User: The target is a flavodoxin domain-containing protein from Corynebacterium.

Target sequence: MSDYIVAFESAYGSTKQYAESLAQRLGVDALNFEQACAELAANPTAAIVVLSFVHGPSHPGAKFITDTDLSGHRVALCTVGMTLDDVVQKKDGAARSLGNKADDVTRFYLPGRLNYSELSTAHRTTMWTIVNMLKAKPLKNDNDKMMINTFDTDVDRVDESRLDAVEEWARGL

Starting nanobody, numbered sequentially along the chain: QVQLQESGGGLVQAGGSLRLSCAASGNIEDLEFMGWYRQAPGKEREFVAAIDTDGITAYADSVKGRFTISRDNAKNTVYLQMNSLKPEDTAVYYCASLEEGYWGQGTQVTVSS

Backbone model:
Amino acid sequence: MSDYIVAFESAYGSTKQYAESLAQRLGVDALNFEQACAELAANPTAAIVVLSFVHGPSHPGAKFITDTDLSGHRVALCTVGMTLDDVVQKKDGAARSLGNKADDVTRFYLPGRLNYSELSTAHRTTMWTIVNMLKAKPLKNDNDKMMINTFDTDVDRVDESRLDAVEEWARGL
Amino acid sequence: QVQLQESGGGLVQAGGSLRLSCAASGNIEDLEFMGWYRQAPGKEREFVAAIDTDGITAYADSVKGRFTISRDNAKNTVYLQMNSLKPEDTAVYYCASLEEGYWGQGTQVTVSS
Repeated sequence: MSDYIVAFESAYGSTKQYAESLAQRLGVDALNFEQACAELAANPTAAIVVLSFVHGPSHPGAKFITDTDLSGHRVALCTVGMTLDDVVQKKDGAARSLGNKADDVTRFYLPGRLNYSELSTAHRTTMWTIVNMLKAKPLKNDNDKMMINTFDTDVDRVDESRLDAVEEWARGL
Repeated sequence: QVQLQESGGGLVQAGGSLRLSCAASGNIEDLEFMGWYRQAPGKEREFVAAIDTDGITAYADSVKGRFTISRDNAKNTVYLQMNSLKPEDTAVYYCASLEEGYWGQGTQVTVSS
């Protein structure tokens, strides 16, 4: 029986990278959500770390947590995304997605990777509109500047040292 | 996932007004940037107006002073008030959530001379 479950959605990208690195630290395999459900049934007291990438209102990891009976498990949610830390601290979008489970779920934010070169022409058009609106703002915060400066580029902000706190949490501090 | 549904299009004479609505199926507070684009026959889709959650707006030069974008977070709805309509405004109008790249199906606006 494993003391740890590492579950993620997305077979590729920065979420997979973080999930595999964390799983290696903990001596387990990184599992998709279906595999994680099977492991939860076999390990009724394991700590579970759920990771998903968020770009917009959908939070697959939060949905997994709300849809699954996690009674008896310690639960953490790692949100992977492109938003800067100071903006994330002001907005707790993961808490909104978790609803009434938010108080029972420890939350981490991990900076991710976004490849603009893979966006559709229509999506790039909408991002260009955002950049032009942000350029017109008289006072720009750091997230505004980051979006302006990284527009139309492939951006990799993955920082594996951010997993140190997640590992400490999983192990019981 | 967010679904966007436009409504309020139709036929109107030049000089008239229409109000377009865009209903979002998700929590619009998570949709920081919302906007309207349009596509006339044989032309590329073009920007019309955008609004963020703080109420900062942007408009295409061709519609400034005639069109007003607004949002009502309680109703999960974005509006486009179109006044002093011209035949050149004839197009399919699309609502979009800009950061996420979601688009509605479009609503036809036809302005007769």

All structures and outcomes here are computed predictions, untested by experiment.

For the first round, characterise the effect on binding of glutamine in place of the nanobody's Glu32 together with glycine in place of its Asp52.

Advisor: Unfavourable: predicted binding suffers, and the starting design remains the current lead. Glu32 in CDR1 only grazes the target's Lys91, and Asp52 in CDR2 its Met133. The variant has no reliable pose, so contacts cannot explain the loss or assign it to either substitution.

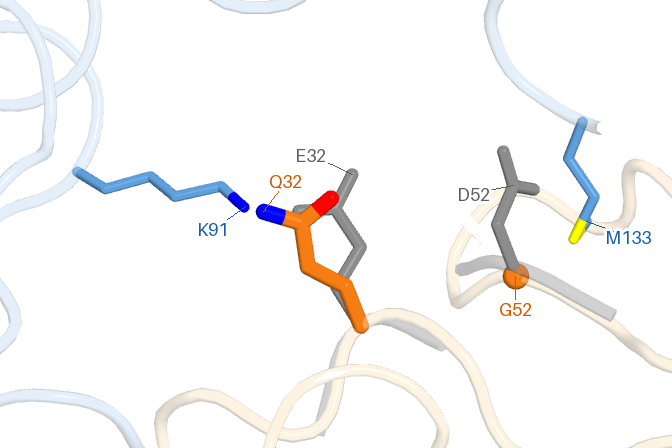
Glutamine in place of Glu32 and glycine in place of Asp52, overlaid on the earlier pose near Lys91 and Met133, with old side chains gray, new ones orange and target residues blue. In every panel, a dashed line is a polar contact in that particular model; the text counts only contacts that most of the models share.

User: In the model, does isoleucine in place of the nanobody's Ala96 tighten or loosen the complex?

Advisor: It loosens the modelled complex, so alanine stays. This residue at the base of CDR3 just brushes the target's Thr126. A bulkier, branched side chain may not fit there, but the variant's placement is too uncertain to tell.

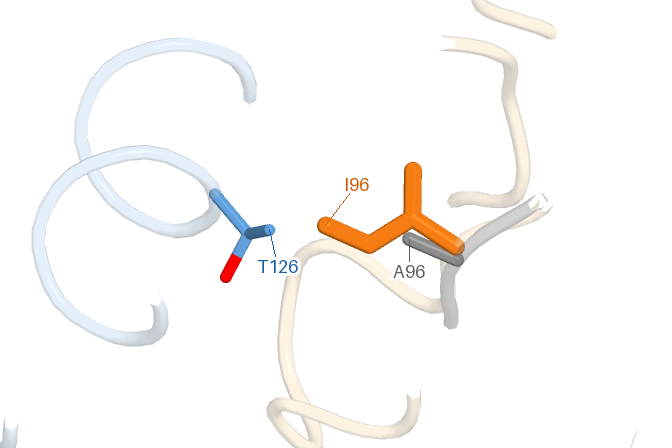
Isoleucine in place of Ala96, overlaid on the earlier pose beside the target's Thr126.

User: Does serine in place of Leu31, with tryptophan in place of Ile56, strengthen or weaken the complex?

Advisor: The pair is predicted to strengthen it, and this becomes the current lead. In CDR2, Ile56 hardly reaches the target's Met133, whereas tryptophan lies against Met133, Ala136, Lys137 and Pro138 and hydrogen bonds to the Met133 backbone. In CDR1, position 31 trades the target's Pro57 for Gly56. The pose also shifts, bringing the nanobody's Asn27 to Pro57 and its Glu29 to Arg96. The broad indole ring plausibly helps, but neither substitution is tested alone.

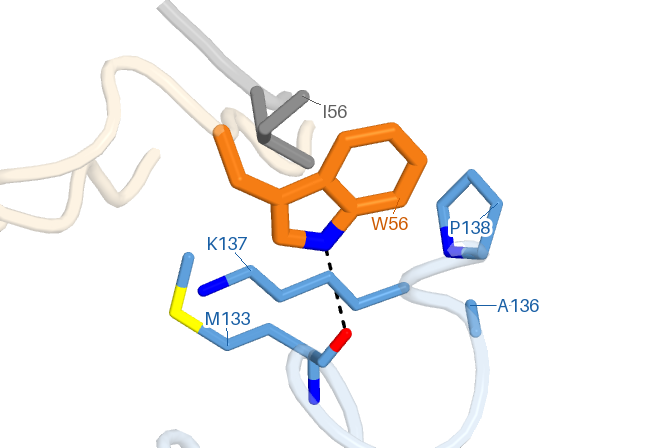
Tryptophan in place of Ile56, with the target's Met133, Ala136, Lys137 and Pro138.

User: What does tyrosine in place of Gly101 do to binding?

Advisor: Nothing notable; predicted binding holds steady, and glycine stays. The tyrosine turns a glancing CDR3 contact into packing against the target's helical Ala122, His123 and Thr126. However, the nanobody's Asp30 loses its salt bridge to Arg96 and its Tyr37 leaves Thr126, so gains and losses may cancel.

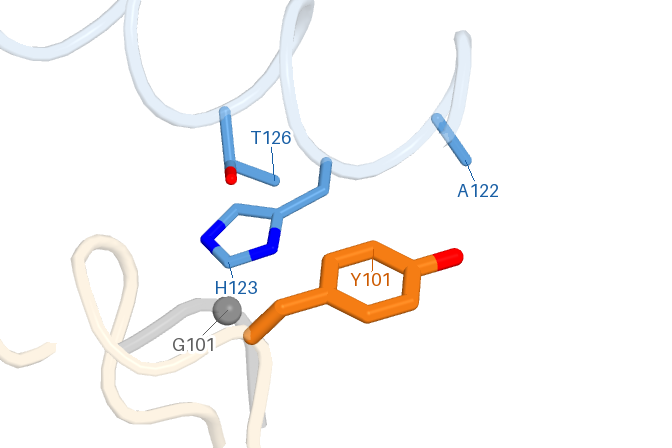
Tyrosine in place of Gly101, with the target's Ala122, His123 and Thr126.

User: Would serine in place of Glu100 help or hurt the interaction?

Advisor: Neither, really, in the prediction, so the current lead stands. Glu100 in CDR3 rests on the target's His55 and Gly56 and hydrogen bonds to Gly56 and His123, all of which serine only skims. The neighbouring Glu99 picks up contact with His55, perhaps compensating.

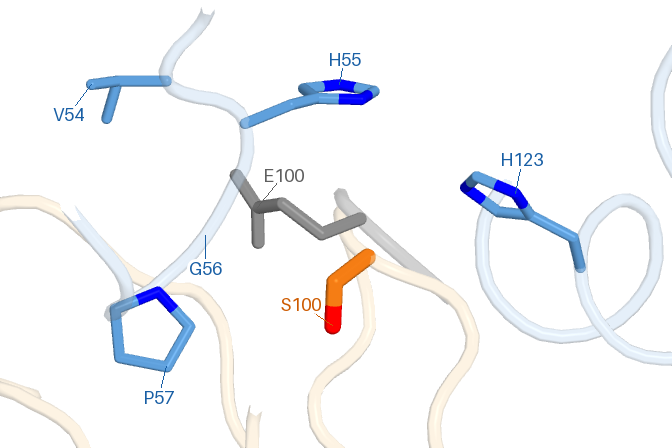
Serine in place of Glu100, with the target's His55, Gly56, Pro57 and His123.

User: Characterise the effect of asparagine in place of Asp30.

Advisor: Favourable: predicted binding improves, and the substitution joins the current lead. Asp30 in CDR1 touches the target's Gly93 and forms a salt bridge with Arg96, while asparagine hydrogen bonds to the target's Ser97 instead. A neutral amide may suit this spot better, particularly with the nanobody's acidic Glu29 next door.

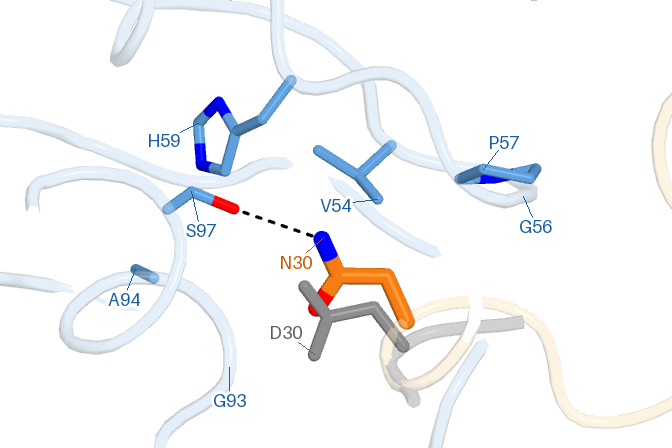
Asparagine in place of Asp30, with target residues including Gly93, Ala94 and Ser97.

User: Does leucine in place of Glu99 tighten or loosen the modelled complex?

Advisor: It loosens the modelled complex and is dropped. Glu99 in CDR3 makes backbone hydrogen bonds to the target's His55 and His123. Leucine adds hydrophobic contact with Met127 and Ile130 but loses the bond to His55, and the nanobody's Asn30 and Ser31 lose contacts too. The extra packing seems to come at the cost of how the loops sit.

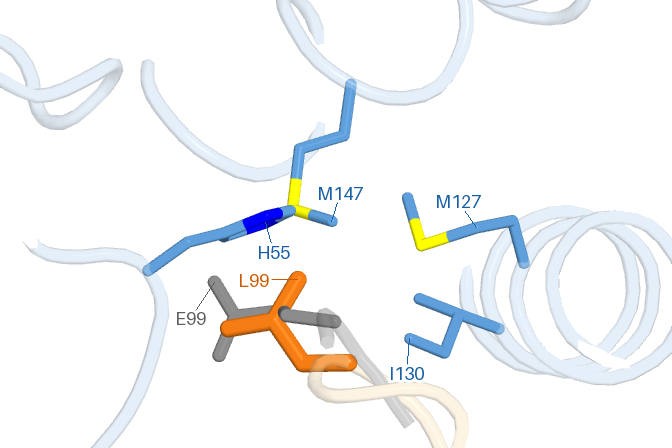
Leucine in place of Glu99, with the target's His55, Met127, Ile130 and Met147.

User: Does lysine in place of Phe33 strengthen or weaken the complex?

Advisor: It greatly weakens the predicted complex, so phenylalanine stays. This CDR1 ring sits on a hydrophobic patch formed by the target's Ile130, Met133, Leu134 and Met147. Lysine gains a salt bridge to Asp144 but loses Met133, and the nanobody's Trp56 loses its hydrogen bond. A flexible, charged chain is probably a poor cover for this patch.

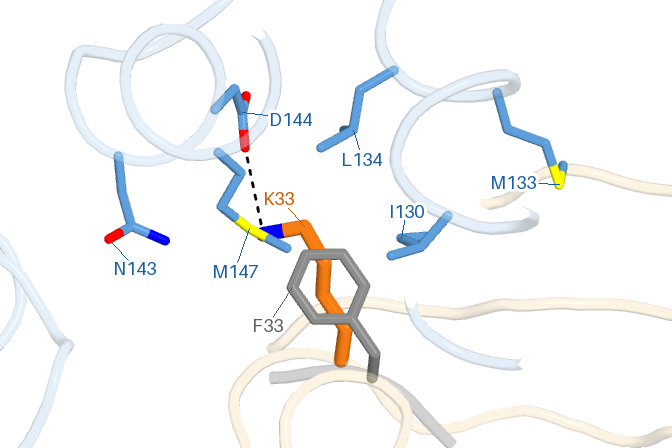
Lysine in place of Phe33, with the target's Ile130, Met133, Leu134, Asp144 and Met147.

User: What does leucine in place of Phe33 do to binding?

Advisor: It sharply weakens predicted binding and is not kept. No dependable pose emerges, so the new contacts are unknown. Since leucine is also hydrophobic, the patch around the target's Ile130 and Leu134 likely needs the ring's size and flat shape as well.

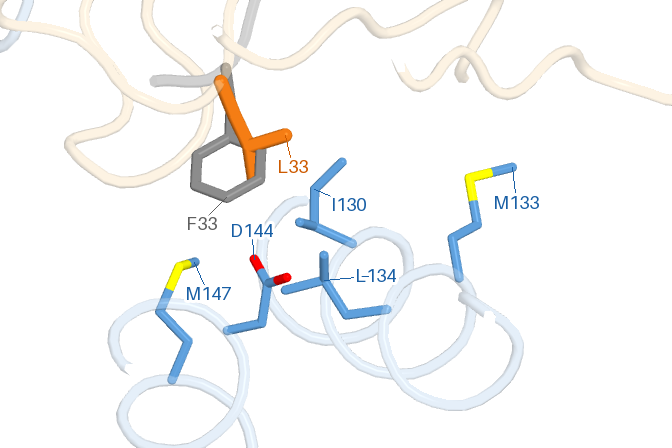
Leucine in place of Phe33, with the target's Ile130, Met133, Leu134 and Met147.

User: Would methionine in place of Asp52 help or hurt?

Advisor: Neither, by the prediction, and aspartate stays. In the current lead, Asp52 touches the target's Met133 and forms a salt bridge with Lys137. Methionine gives up the charge pairing but packs against both and against Leu134, which looks like an even trade.

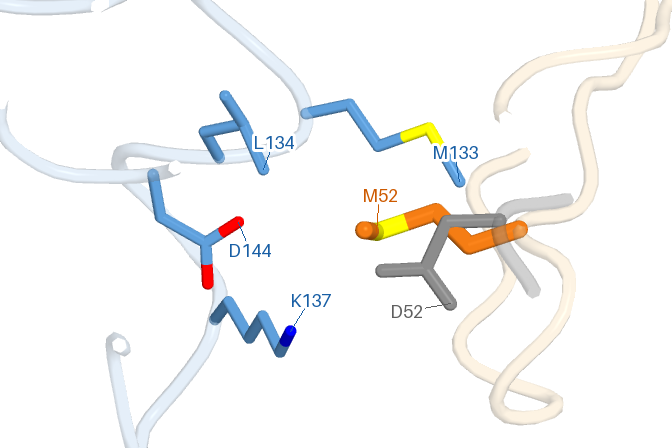
Methionine in place of Asp52, with the target's Met133, Leu134 and Lys137.

User: Characterise the effect of isoleucine in place of Glu99 plus tyrosine in place of Glu100.

Advisor: Unfavourable: predicted binding suffers, and both glutamates stay. Isoleucine reaches the target's Ile130 and Met147, and tyrosine lies on Val54 and Gly56, but both positions lose their backbone hydrogen bonds to His55. The nanobody's Glu29 also parts from Arg96. The loss of His55 echoes leucine at 99, though the two substitutions cannot be separated.

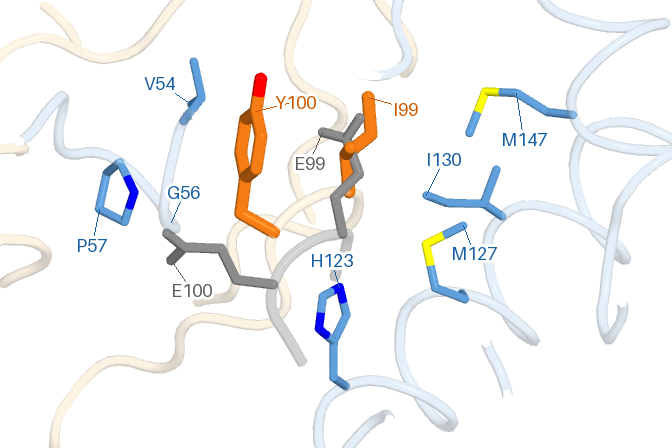
Isoleucine in place of Glu99 and tyrosine in place of Glu100, with the target's Val54, Gly56, Ile130 and Met147.

User: In the model, does alanine in place of Leu98 tighten or loosen the complex?

Advisor: It loosens the modelled complex considerably, so leucine stays. Leu98 in CDR3 nestles against Thr126, Thr129 and Ile130 on a target helix. Alanine keeps the backbone hydrogen bond to Thr126 but packs only against Ile130, and the nanobody's Phe33 and Trp56 lose contacts with Met133. Leucine's bulk probably helps seat its neighbours along this helix.

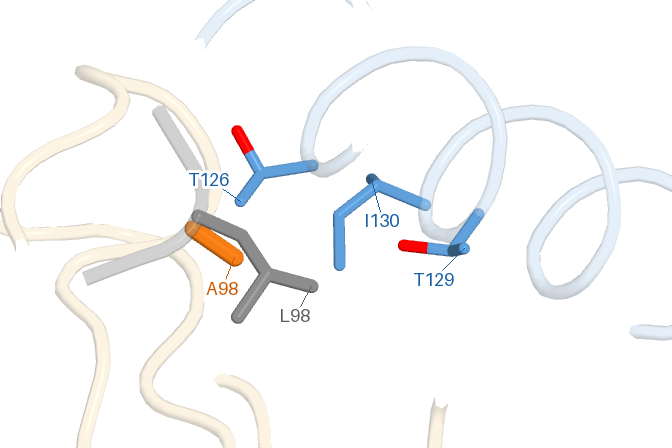
Alanine in place of Leu98, with the target's Thr126, Thr129 and Ile130.

User: Does aspartate in place of Glu29, combined with leucine in place of Phe33, strengthen or weaken the complex?

Advisor: It markedly weakens the predicted complex, and neither is kept. Glu29 forms a salt bridge with the target's Arg96 and Phe33 covers the hydrophobic patch, but the variant cannot be placed with confidence. Leucine at 33 causes a large loss by itself, so this says little about aspartate.

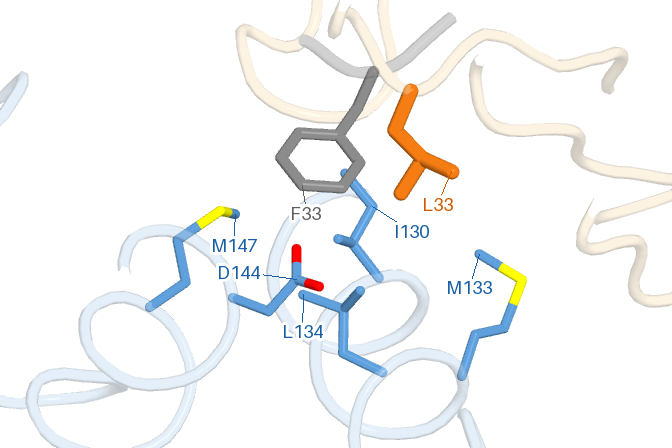
Leucine in place of Phe33, shown with the target's Ile130, Met133, Leu134 and Met147.

User: What does tyrosine in place of Glu29 do to binding?

Advisor: It strengthens predicted binding, giving a new current lead. Instead of a salt bridge to the target's Arg96, this CDR1 position now packs against Val54, His59, Thr79, Gly93 and Ala94, with backbone hydrogen bonds to Pro57 and Arg96. The nanobody's Asn27 moves onto Ala62, Lys63 and Thr66, while its Asn30 releases the target's Ser97. Fitting a ring between the target's loop, strand and helix seems worth more than the charge pair.

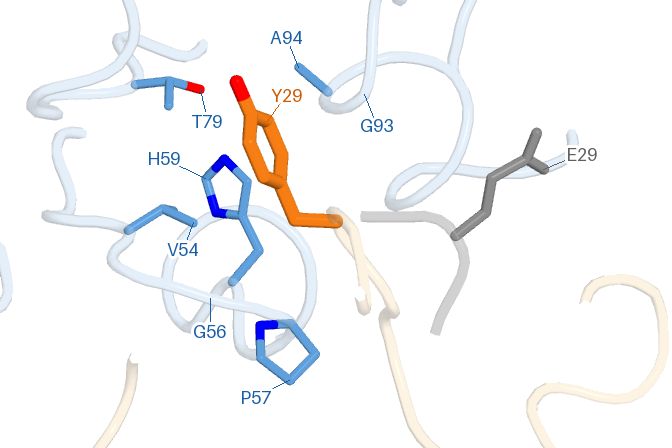
Tyrosine in place of Glu29, with the old binder overlaid on the new pose near the target's Val54, Pro57, His59, Thr79, Gly93 and Ala94.

User: Would tryptophan in place of Glu32 help or hurt?

Advisor: Neither, really; predicted binding is about the same, and glutamate stays. Glu32 now forms a salt bridge with the target's Lys91. Tryptophan exchanges that for packing against Pro57, apparently of similar value.

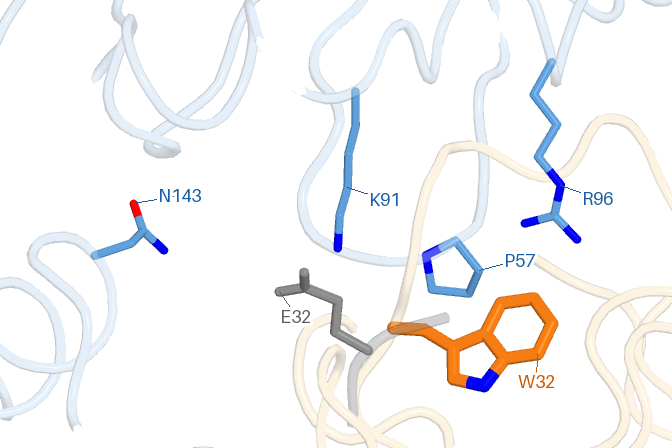
Tryptophan in place of Glu32, with the target's Pro57, Lys91, Arg96 and Asn143.

User: Characterise the effect of arginine in place of Glu32.

Advisor: Unfavourable: predicted binding suffers, and the current lead stands. Arginine replaces the salt bridge to the target's Lys91 with one to Asp144, but lands near the positive Lys137. The nanobody's Tyr29 also loses its hydrogen bond to Arg96. Since tryptophan is tolerated, charge repulsion or the disturbed CDR1 is a likelier cause than losing Lys91.

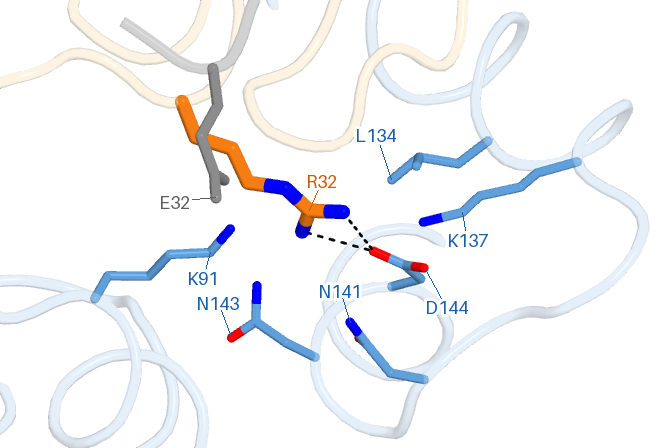
Arginine in place of Glu32, with the target's Lys91, Lys137 and Asp144.

User: Which design is best overall?

Advisor: The one carrying Tyr29, Asn30, Ser31 and Trp56. It is predicted to bind far better than the start, with moderate confidence in the modelled interface.

Final sequence: QVQLQESGGGLVQAGGSLRLSCAASGNIYNSEFMGWYRQAPGKEREFVAAIDTDGWTAYADSVKGRFTISRDNAKNTVYLQMNSLKPEDTAVYYCASLEEGYWGQGTQVTVSS

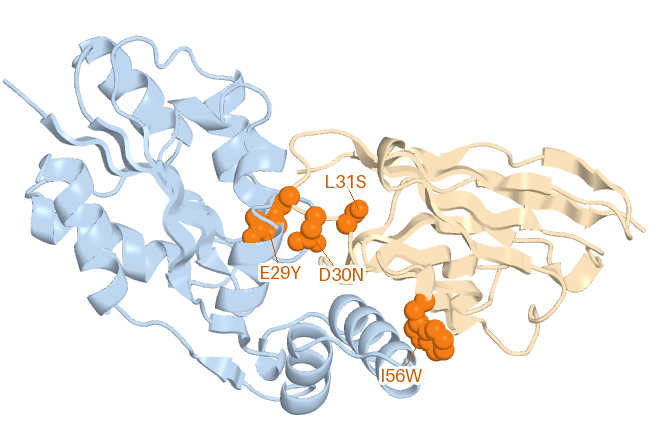
The final complex, with the target pale blue, the nanobody pale orange and side chains that differ from the start as orange spheres.

User: What does this target want from a binder?

Advisor: The predictions favor well-fitted packing along the target's helix from Thr126 to Leu134. The nanobody needs an aromatic ring at 33 and leucine's bulk at 98, with framework residues Tyr37, Phe47 and Trp103 alongside. Tryptophan at 56 extends that surface toward the target's Pro138, though its benefit is only seen together with Ser31.

Around the target's loop from Val54 to His59, they favor tyrosine at nanobody position 29, neutral asparagine at 30, and glutamate at 99, whose backbone bonds to His55. Positions 32, 52, 100 and 101 each tolerate a quite different side chain, without predicted gain.

They argue against lysine or leucine at 33, shrinking 98, isoleucine at 96, aliphatic side chains at 99 and arginine at 32. Salt bridges appear negotiable here, and a new one does not rescue a variant whose packing is disturbed.